A surface made of strands, loops and a short helix poses a mixed chemical problem. A binder has to cover nonpolar side chains while also accommodating the histidines, charged groups and exposed backbone that lie among them. Here that surface belongs to a DUF2190 domain-containing protein from Actinomycetes. All structures and binding effects described below are computed, and none is measured.

The target sequence is: MSNPTFSLGELTRKAGKPVEKFRLVKETEGKIEHAGAEDFPFGVITEAAAPQTGPEDNVLAHGLPEIVRVGTTQRVVNIATDDVITAGAVVYAAADGKVSDQGSIKVGIADRAVKNGLVRVHLFHPSIFAPTAGSPAPTPAEN

The starting design, a 68-residue minibinder, is: SSDDDEEVEEKKKTLYRMAVNFIATILEALEANPGGSEEILKLIMEEIQRFAEIMIELWEEILEEENS

Modelled complex:
Amino acid sequence: MSNPTFSLGELTRKAGKPVEKFRLVKETEGKIEHAGAEDFPFGVITEAAAPQTGPEDNVLAHGLPEIVRVGTTQRVVNIATDDVITAGAVVYAAADGKVSDQGSIKVGIADRAVKNGLVRVHLFHPSIFAPTAGSPAPTPAEN
Amino acid sequence: SSDDDEEVEEKKKTLYRMAVNFIATILEALEANPGGSEEILKLIMEEIQRFAEIMIELWEEILEEENS
Repeated sequence: MSNPTFSLGELTRKAGKPVEKFRLVKETEGKIEHAGAEDFPFGVITEAAAPQTGPEDNVLAHGLPEIVRVGTTQRVVNIATDDVITAGAVVYAAADGKVSDQGSIKVGIADRAVKNGLVRVHLFHPSIFAPTAGSPAPTPAEN
Repeated sequence: SSDDDEEVEEKKKTLYRMAVNFIATILEALEANPGGSEEILKLIMEEIQRFAEIMIELWEEILEEENS
């Protein structure tokens, strides 16, 4: 077991799908994609990335890197939103790696109001809200 | 002007709102981890330190605007 690098609190990951900058991400089998509203995020990205080859499509010849740094510790970061968010409000996970002022999974507190579709968020460490040991496992389907 | 006074008051309300919401959030995190691993408690303490730094930045902005 290794400790995370906490001087910057960033890890590197390959994109499993195209991801945009300023989005919350989840990790699926070691790769990242945008987090949804019901996901506890793995972290946040500030640069775009895409897989080198997609299953259906060459993602783009735009020169996007496949590897991106993911901020996994507490930080102040801009995150995309479709909503109007008041400074000081609790910020929740939303669809497509965005955030909202309504939801079920708290991710941070806005320290400024929304500007140009971005909200500046004091992002909590993702692990402080992650389920701990003792959560019941879902029963497998009979098939 | 009255617009500047409203902006300063709005920043003070933001500071209060952030503090109230942060405290509530920390209480939720503690309640969700009643056995409290040493790692989780350290993360919560670091969160408190980081939040305090943000609050100080906002406070300094307010002081600068009041003194301008």

Two binder helices meet the site. On helix 1, R17 and N21 hydrogen-bond to the backbone of target A87 and G88, F22 and T25 cover a patch formed by target I109, F124 and F129, and E28 pairs with target K106. On helix 2, L43, E47, R50, F51 and I54 gather around target H122 and H125. Each variant is made from, and compared with, the working design, meaning the best one so far.

Changing R to K at position 17 and N to S at position 33 is likely a wash. The lysine still rests on target G88 and trades arginine's hydrogen bond to the A87 backbone for one to target T86, plausibly an even exchange. In the binder's loop, serine gives up only a glancing touch on target I128. Neither substitution is kept.

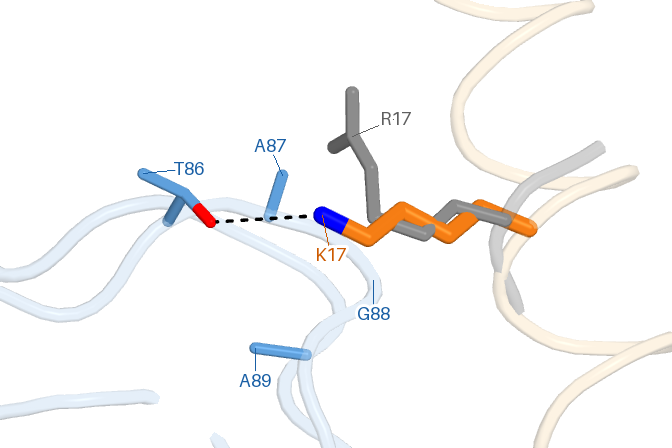
R to K at position 17 beside target T86, A87 and G88, with the old side chain gray, the new one orange and target residues blue. The close-ups each come from a single predicted structure, whose polar contacts are dashed; some don't hold up in repeat predictions, and the text doesn't count them.

If T to I at position 25 and E to G at position 46 are introduced, the predicted verdict for binding is no change. On helix 1, threonine lies against target F124 and F129, whereas isoleucine meets V90, I109 and F129. On helix 2, glycine drops the glutamate's faint contact with target Q74. The two effects may be small or may cancel, and the working design stays as it is.

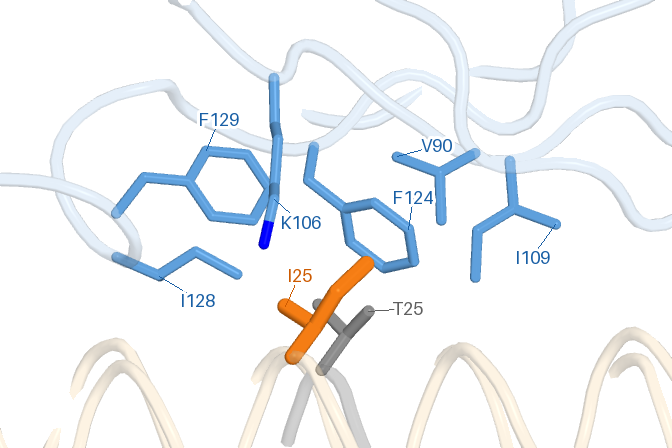
T to I at position 25, among target V90, I109, F124 and F129.

If I to V at position 54 is tested, it should come out level with the working design. Valine, one carbon smaller, keeps this helix 2 position against target H122 but no longer reaches V76. That contact seems dispensable here, but with nothing gained, isoleucine stays.

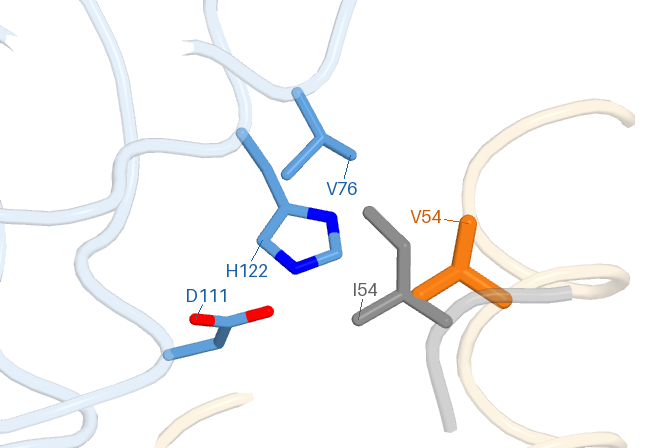
I to V at position 54, near target V76, D111 and H122.

When R to H at position 17 and R to K at position 50 are modeled, the complex is destabilized. Binder R17 had bonded to the target A87 backbone, and R50 had lain against target Q74 and H122. Shorter replacements may not reach these partners, but the variant cannot be placed reliably enough to tell. Both arginines stay.

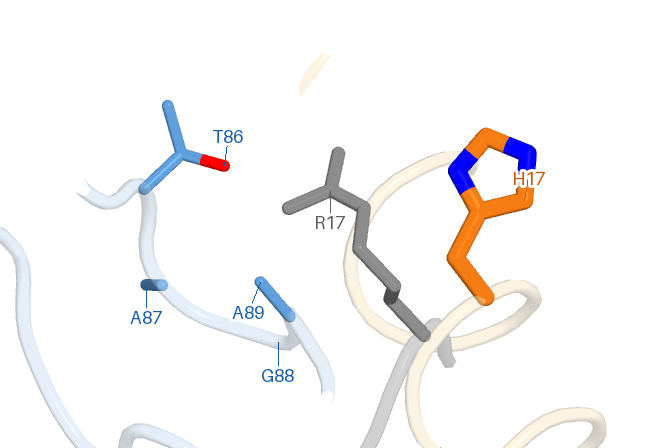
R to H at position 17, beside target T86 through A89.

With N to L at position 33, L to Y at position 43 and F to H at position 51, the binder is predicted to bind far less tightly. Originally these positions graze target I128, contact H125 and contact H122, respectively. No trustworthy arrangement emerges for the variant, which is discarded. Tyrosine may crowd its site, or histidine may be too polar a substitute for phenylalanine, but the causes cannot be separated.

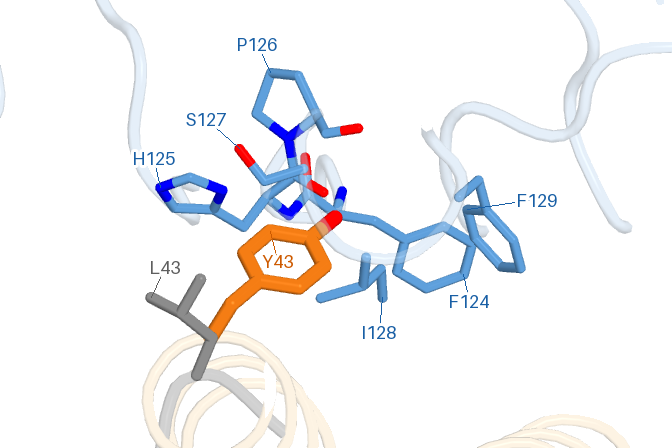
L to Y at position 43, overlaid on the earlier design's pose near target H125, S127 and I128.

Changing N to Y at position 21 and A to E at position 29 is likely a major setback. Tyrosine removes the compact amide that bonds to the target G88 backbone, while glutamate puts a charge where alanine brushes the nonpolar target I128 and F129. Either could be costly, although the new geometry is too uncertain to interpret. Neither is retained.

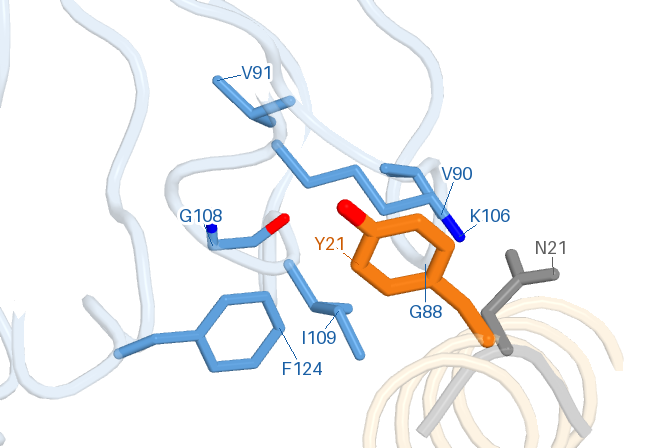
N to Y at position 21, overlaid on the earlier design's pose near target G88, V90 and I109.

If L to I at position 43 and R to L at position 50 are introduced, the computed verdict is improvement. Isoleucine preserves the contact with target H125. Leucine keeps arginine's contacts with target Q74 and H122 and adds R75, where a neutral side chain may be a better neighbor than another positive charge. Elsewhere, binder R17 reaches target T86, F22 reaches target H122, and E46 hydrogen-bonds to target Q74. The credit belongs to the pair, and both enter the working design.

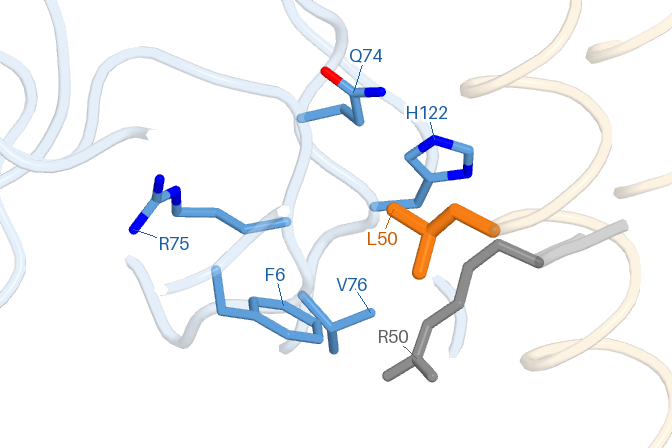
R to L at position 50, beside target Q74, R75 and H122.

Tested alone, E to G at position 46 should come out far ahead of the working design. The hydrogen bond to target Q74 now comes from the binder's backbone in place of the glutamate side chain. Binder I43 gains contacts with target S127 and I128, and M18 with target I109. Glycine usually costs helix stability, but here it may let helix 2 settle closer. It brought no net gain earlier, alongside isoleucine at 25 and before positions 43 and 50 changed, so its value seems to depend on context. G46 is carried forward.

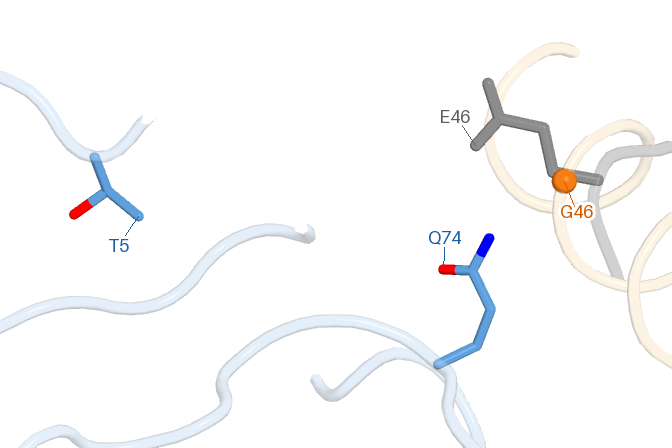
E to G at position 46, with target T5 and Q74.

When I to F at position 40 and I to L at position 54 are modeled, the complex is strongly destabilized. In the working design, I40 on helix 2 rests on target P131, whereas phenylalanine only skims I128. Leucine keeps target V76 and H122 but loses D111, and a salt bridge between binder E57 and target R112 disappears too. This variant cannot apportion the blame, and both substitutions are dropped.

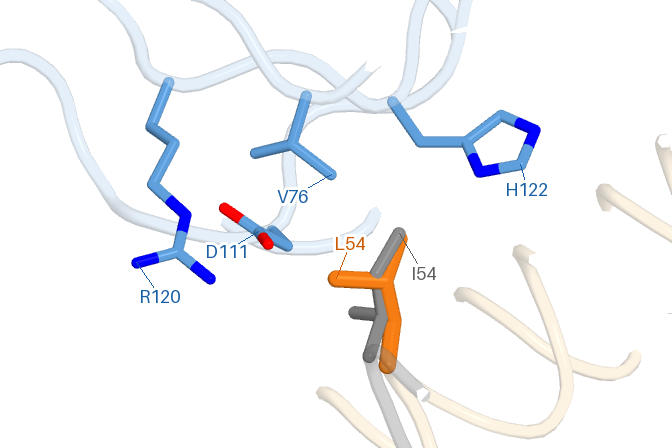
I to L at position 54, near target V76, D111, R120 and H122.

With I to F at position 40 alone, the binder is expected to bind much less tightly. Again, packing on target P131 gives way to a marginal touch on I128, while binder N21 loses target I109 and I43 loses target S127. The ring is enough to do harm in this design, perhaps by shifting how both helices sit. Isoleucine stays.

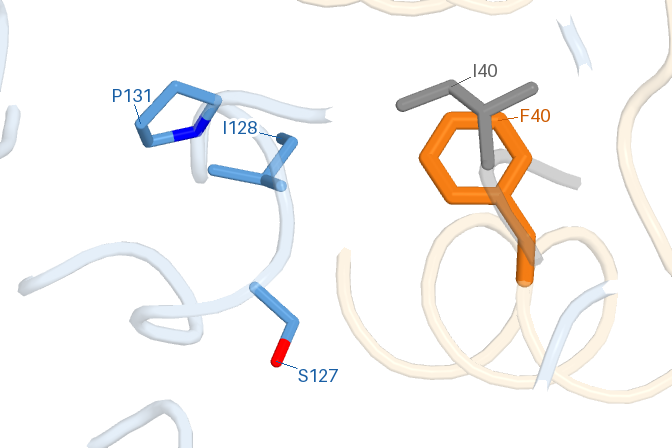
I to F at position 40, with target S127, I128 and P131.

Changing N to F at position 33, I to L at position 54 and E to L at position 61 is likely a large setback. Binder N33 had contacted target P131, I54 had sat among target V76, D111 and H122, and E61 had formed a salt bridge with target R112. Leucine cannot supply that charge, but without a dependable model of the complex, this is only one candidate explanation. The variant is set aside.

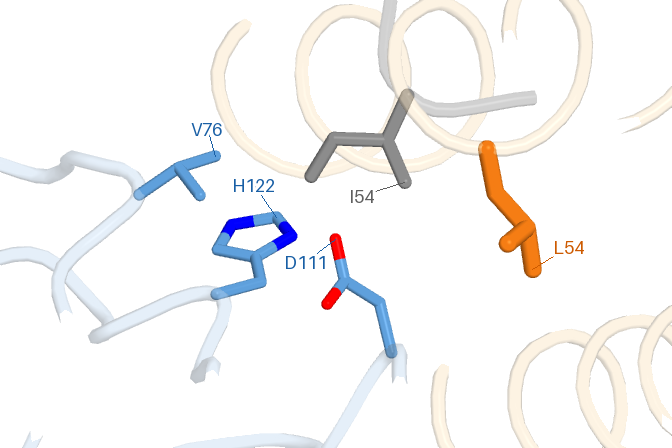
I to L at position 54, overlaid on the earlier design's pose near target V76, D111 and H122.

If T to I at position 25 is introduced by itself, predicted binding is essentially unchanged. Isoleucine adds target I109 to the existing F124 and F129 contacts, and binder F22 gains target F124. However, binder M18 loses target I109, and E28 and A29 lose target F129. Packing seems to be redistributed without net benefit, so threonine remains.

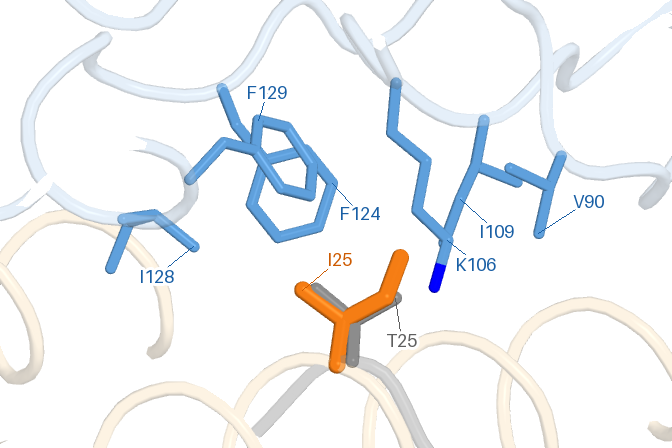
T to I at position 25, facing target I109, F124 and F129.

If I to L at position 54 is tested alone, it should fall far behind the working design. Leucine retains target H122 but loses V76 and D111, and binder N21, F22 and E28 on the other helix lose contacts as well. Because the two residues are isomers, shape is the probable cause. Isoleucine and the earlier, tolerated valine both branch at the beta carbon, while leucine branches farther out. I54 is kept.

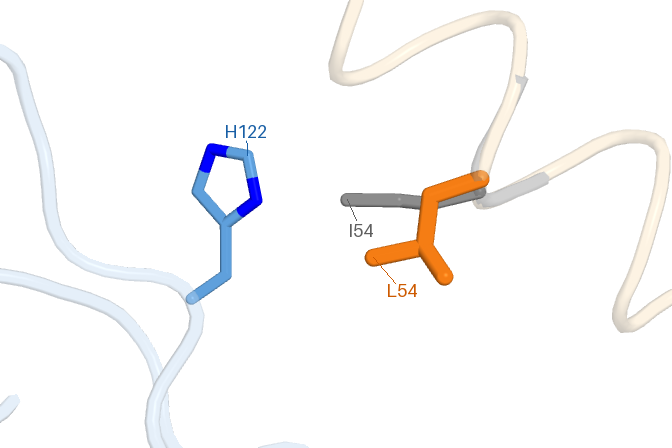
I to L at position 54 beside target H122, with the old binder overlaid on the new pose.

When N to I at position 21 and E to W at position 28 are modeled, the complex is greatly destabilized, and the binder's placement becomes uncertain. Isoleucine cannot reproduce asparagine's hydrogen bond to the target G88 backbone, nor can tryptophan replace the salt bridge to target K106. Added nonpolar surface apparently fails to compensate, and both original residues stay.

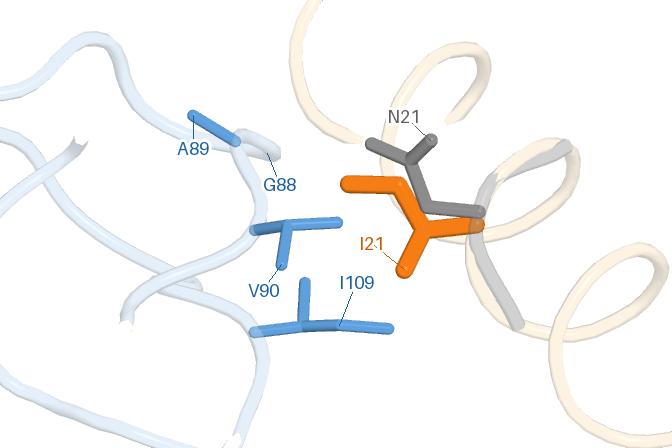
N to I at position 21, overlaid on the earlier design's pose near target G88, V90 and I109.

With F to L at position 22, E to Y at position 28 and E to R at position 57, predicted binding is far weaker. Binder F22 had covered target I109 and H122, and E28 had paired with target K106. Binder E57, though close to the acidic target D111, had bridged target R112 and R120, so arginine there could turn attraction into repulsion. No reliable structure is available to check this, and the variant is rejected.

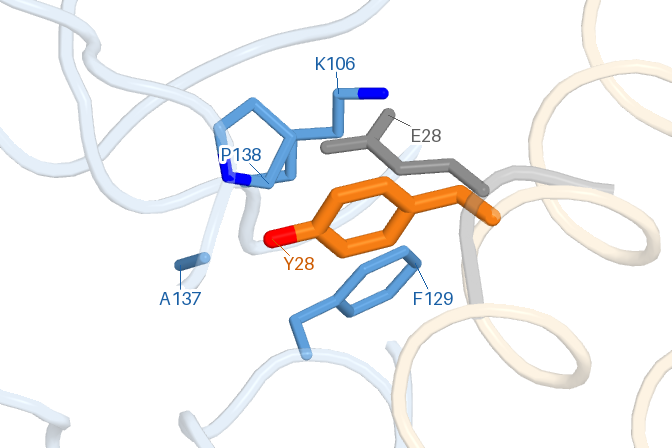
E to Y at position 28, near target K106 and F129.

Changing E to S at position 28, L to I at position 50 and E to D at position 57 is likely a severe setback. Serine removes the charge facing target K106, isoleucine alters the shape presented to target Q74, R75 and H122, and aspartate shortens the reach toward target R112 and R120. The new contacts cannot be assigned with confidence, so any of these might matter. None is kept.

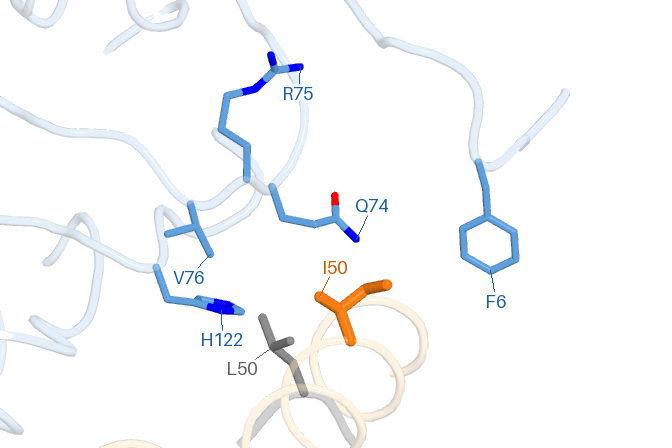
L to I at position 50, beside target Q74, R75 and H122.

If T to I at position 25, A to K at position 32 and Q to K at position 49 are introduced, the predicted verdict is improvement. Isoleucine again adds target I109. On helix 1, where A32 had no lasting contact, lysine hydrogen-bonds to the backbone of target F129 and A130. Position 49 has no stable partner before or after. Binder I40 now rests on target S127, while M18 and E28 shed some packing. Since isoleucine alone made no difference, K32 donating to backbone carbonyls is an attractive explanation, though no variant isolates it. All three join the working design.

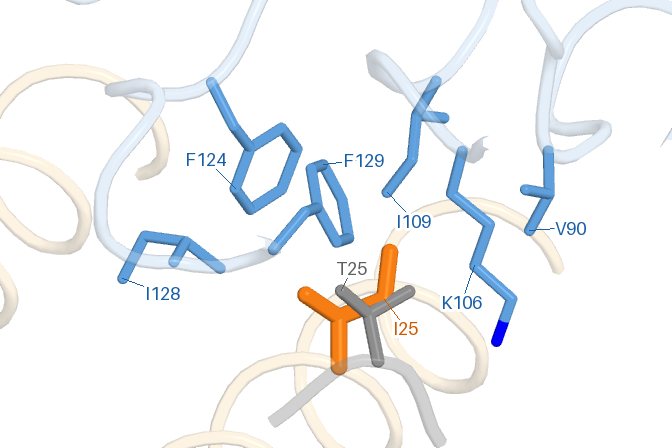
T to I at position 25, among target I109, F124, I128 and F129.

If I to F at position 40 is tested in this background, it should come out level with the working design. Isoleucine's packing on target S127 dwindles to a light touch. The same substitution was very costly when I40 lay on target P131, so there may now be less to lose. It is not adopted.

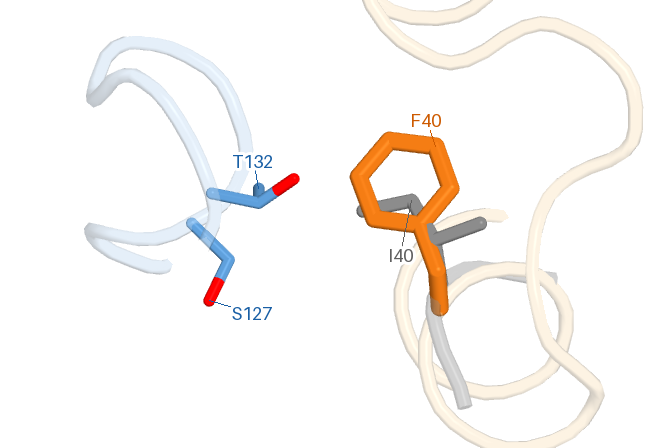
I to F at position 40, with target S127 and T132.

The best design overall therefore carries I25, K32, I43, G46, K49 and L50. It is predicted to bind far better than the starting design, with a confidently modeled interface.

Its sequence is: SSDDDEEVEEKKKTLYRMAVNFIAIILEALEKNPGGSEEILKIIMGEIKLFAEIMIELWEEILEEENS

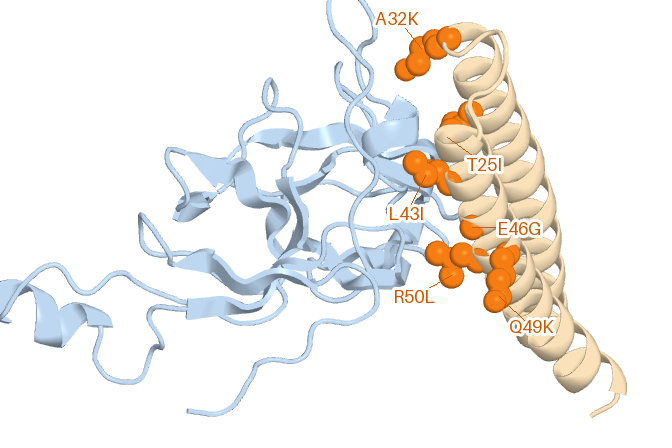
The whole final complex, with the target pale blue, the binder pale orange and side chains that differ from the start as orange spheres.

For this target, the predictions favor a nonpolar center of well-fitted shapes: binder F22 against target H122 and F124, I43 against target H125 and I128, L50 along target Q74 and R75, and a beta-branched residue at 54 beside target H122. Position 25 accepts threonine or isoleucine, and glycine is favored at 46 once I43 and L50 are present.

Around that center, they favor hydrogen bonds to the target backbone from binder R17, N21, E47 and probably K32, although E47 is never varied. They also favor keeping glutamates at 28, 57 and 61 opposite the target's K106, R112 and R120. The clearest things to avoid are leucine at 54 and, where I40 rests on target P131, phenylalanine at 40. Replacing N21 or those three glutamates also looks risky, though that evidence comes only from variants with several substitutions at once.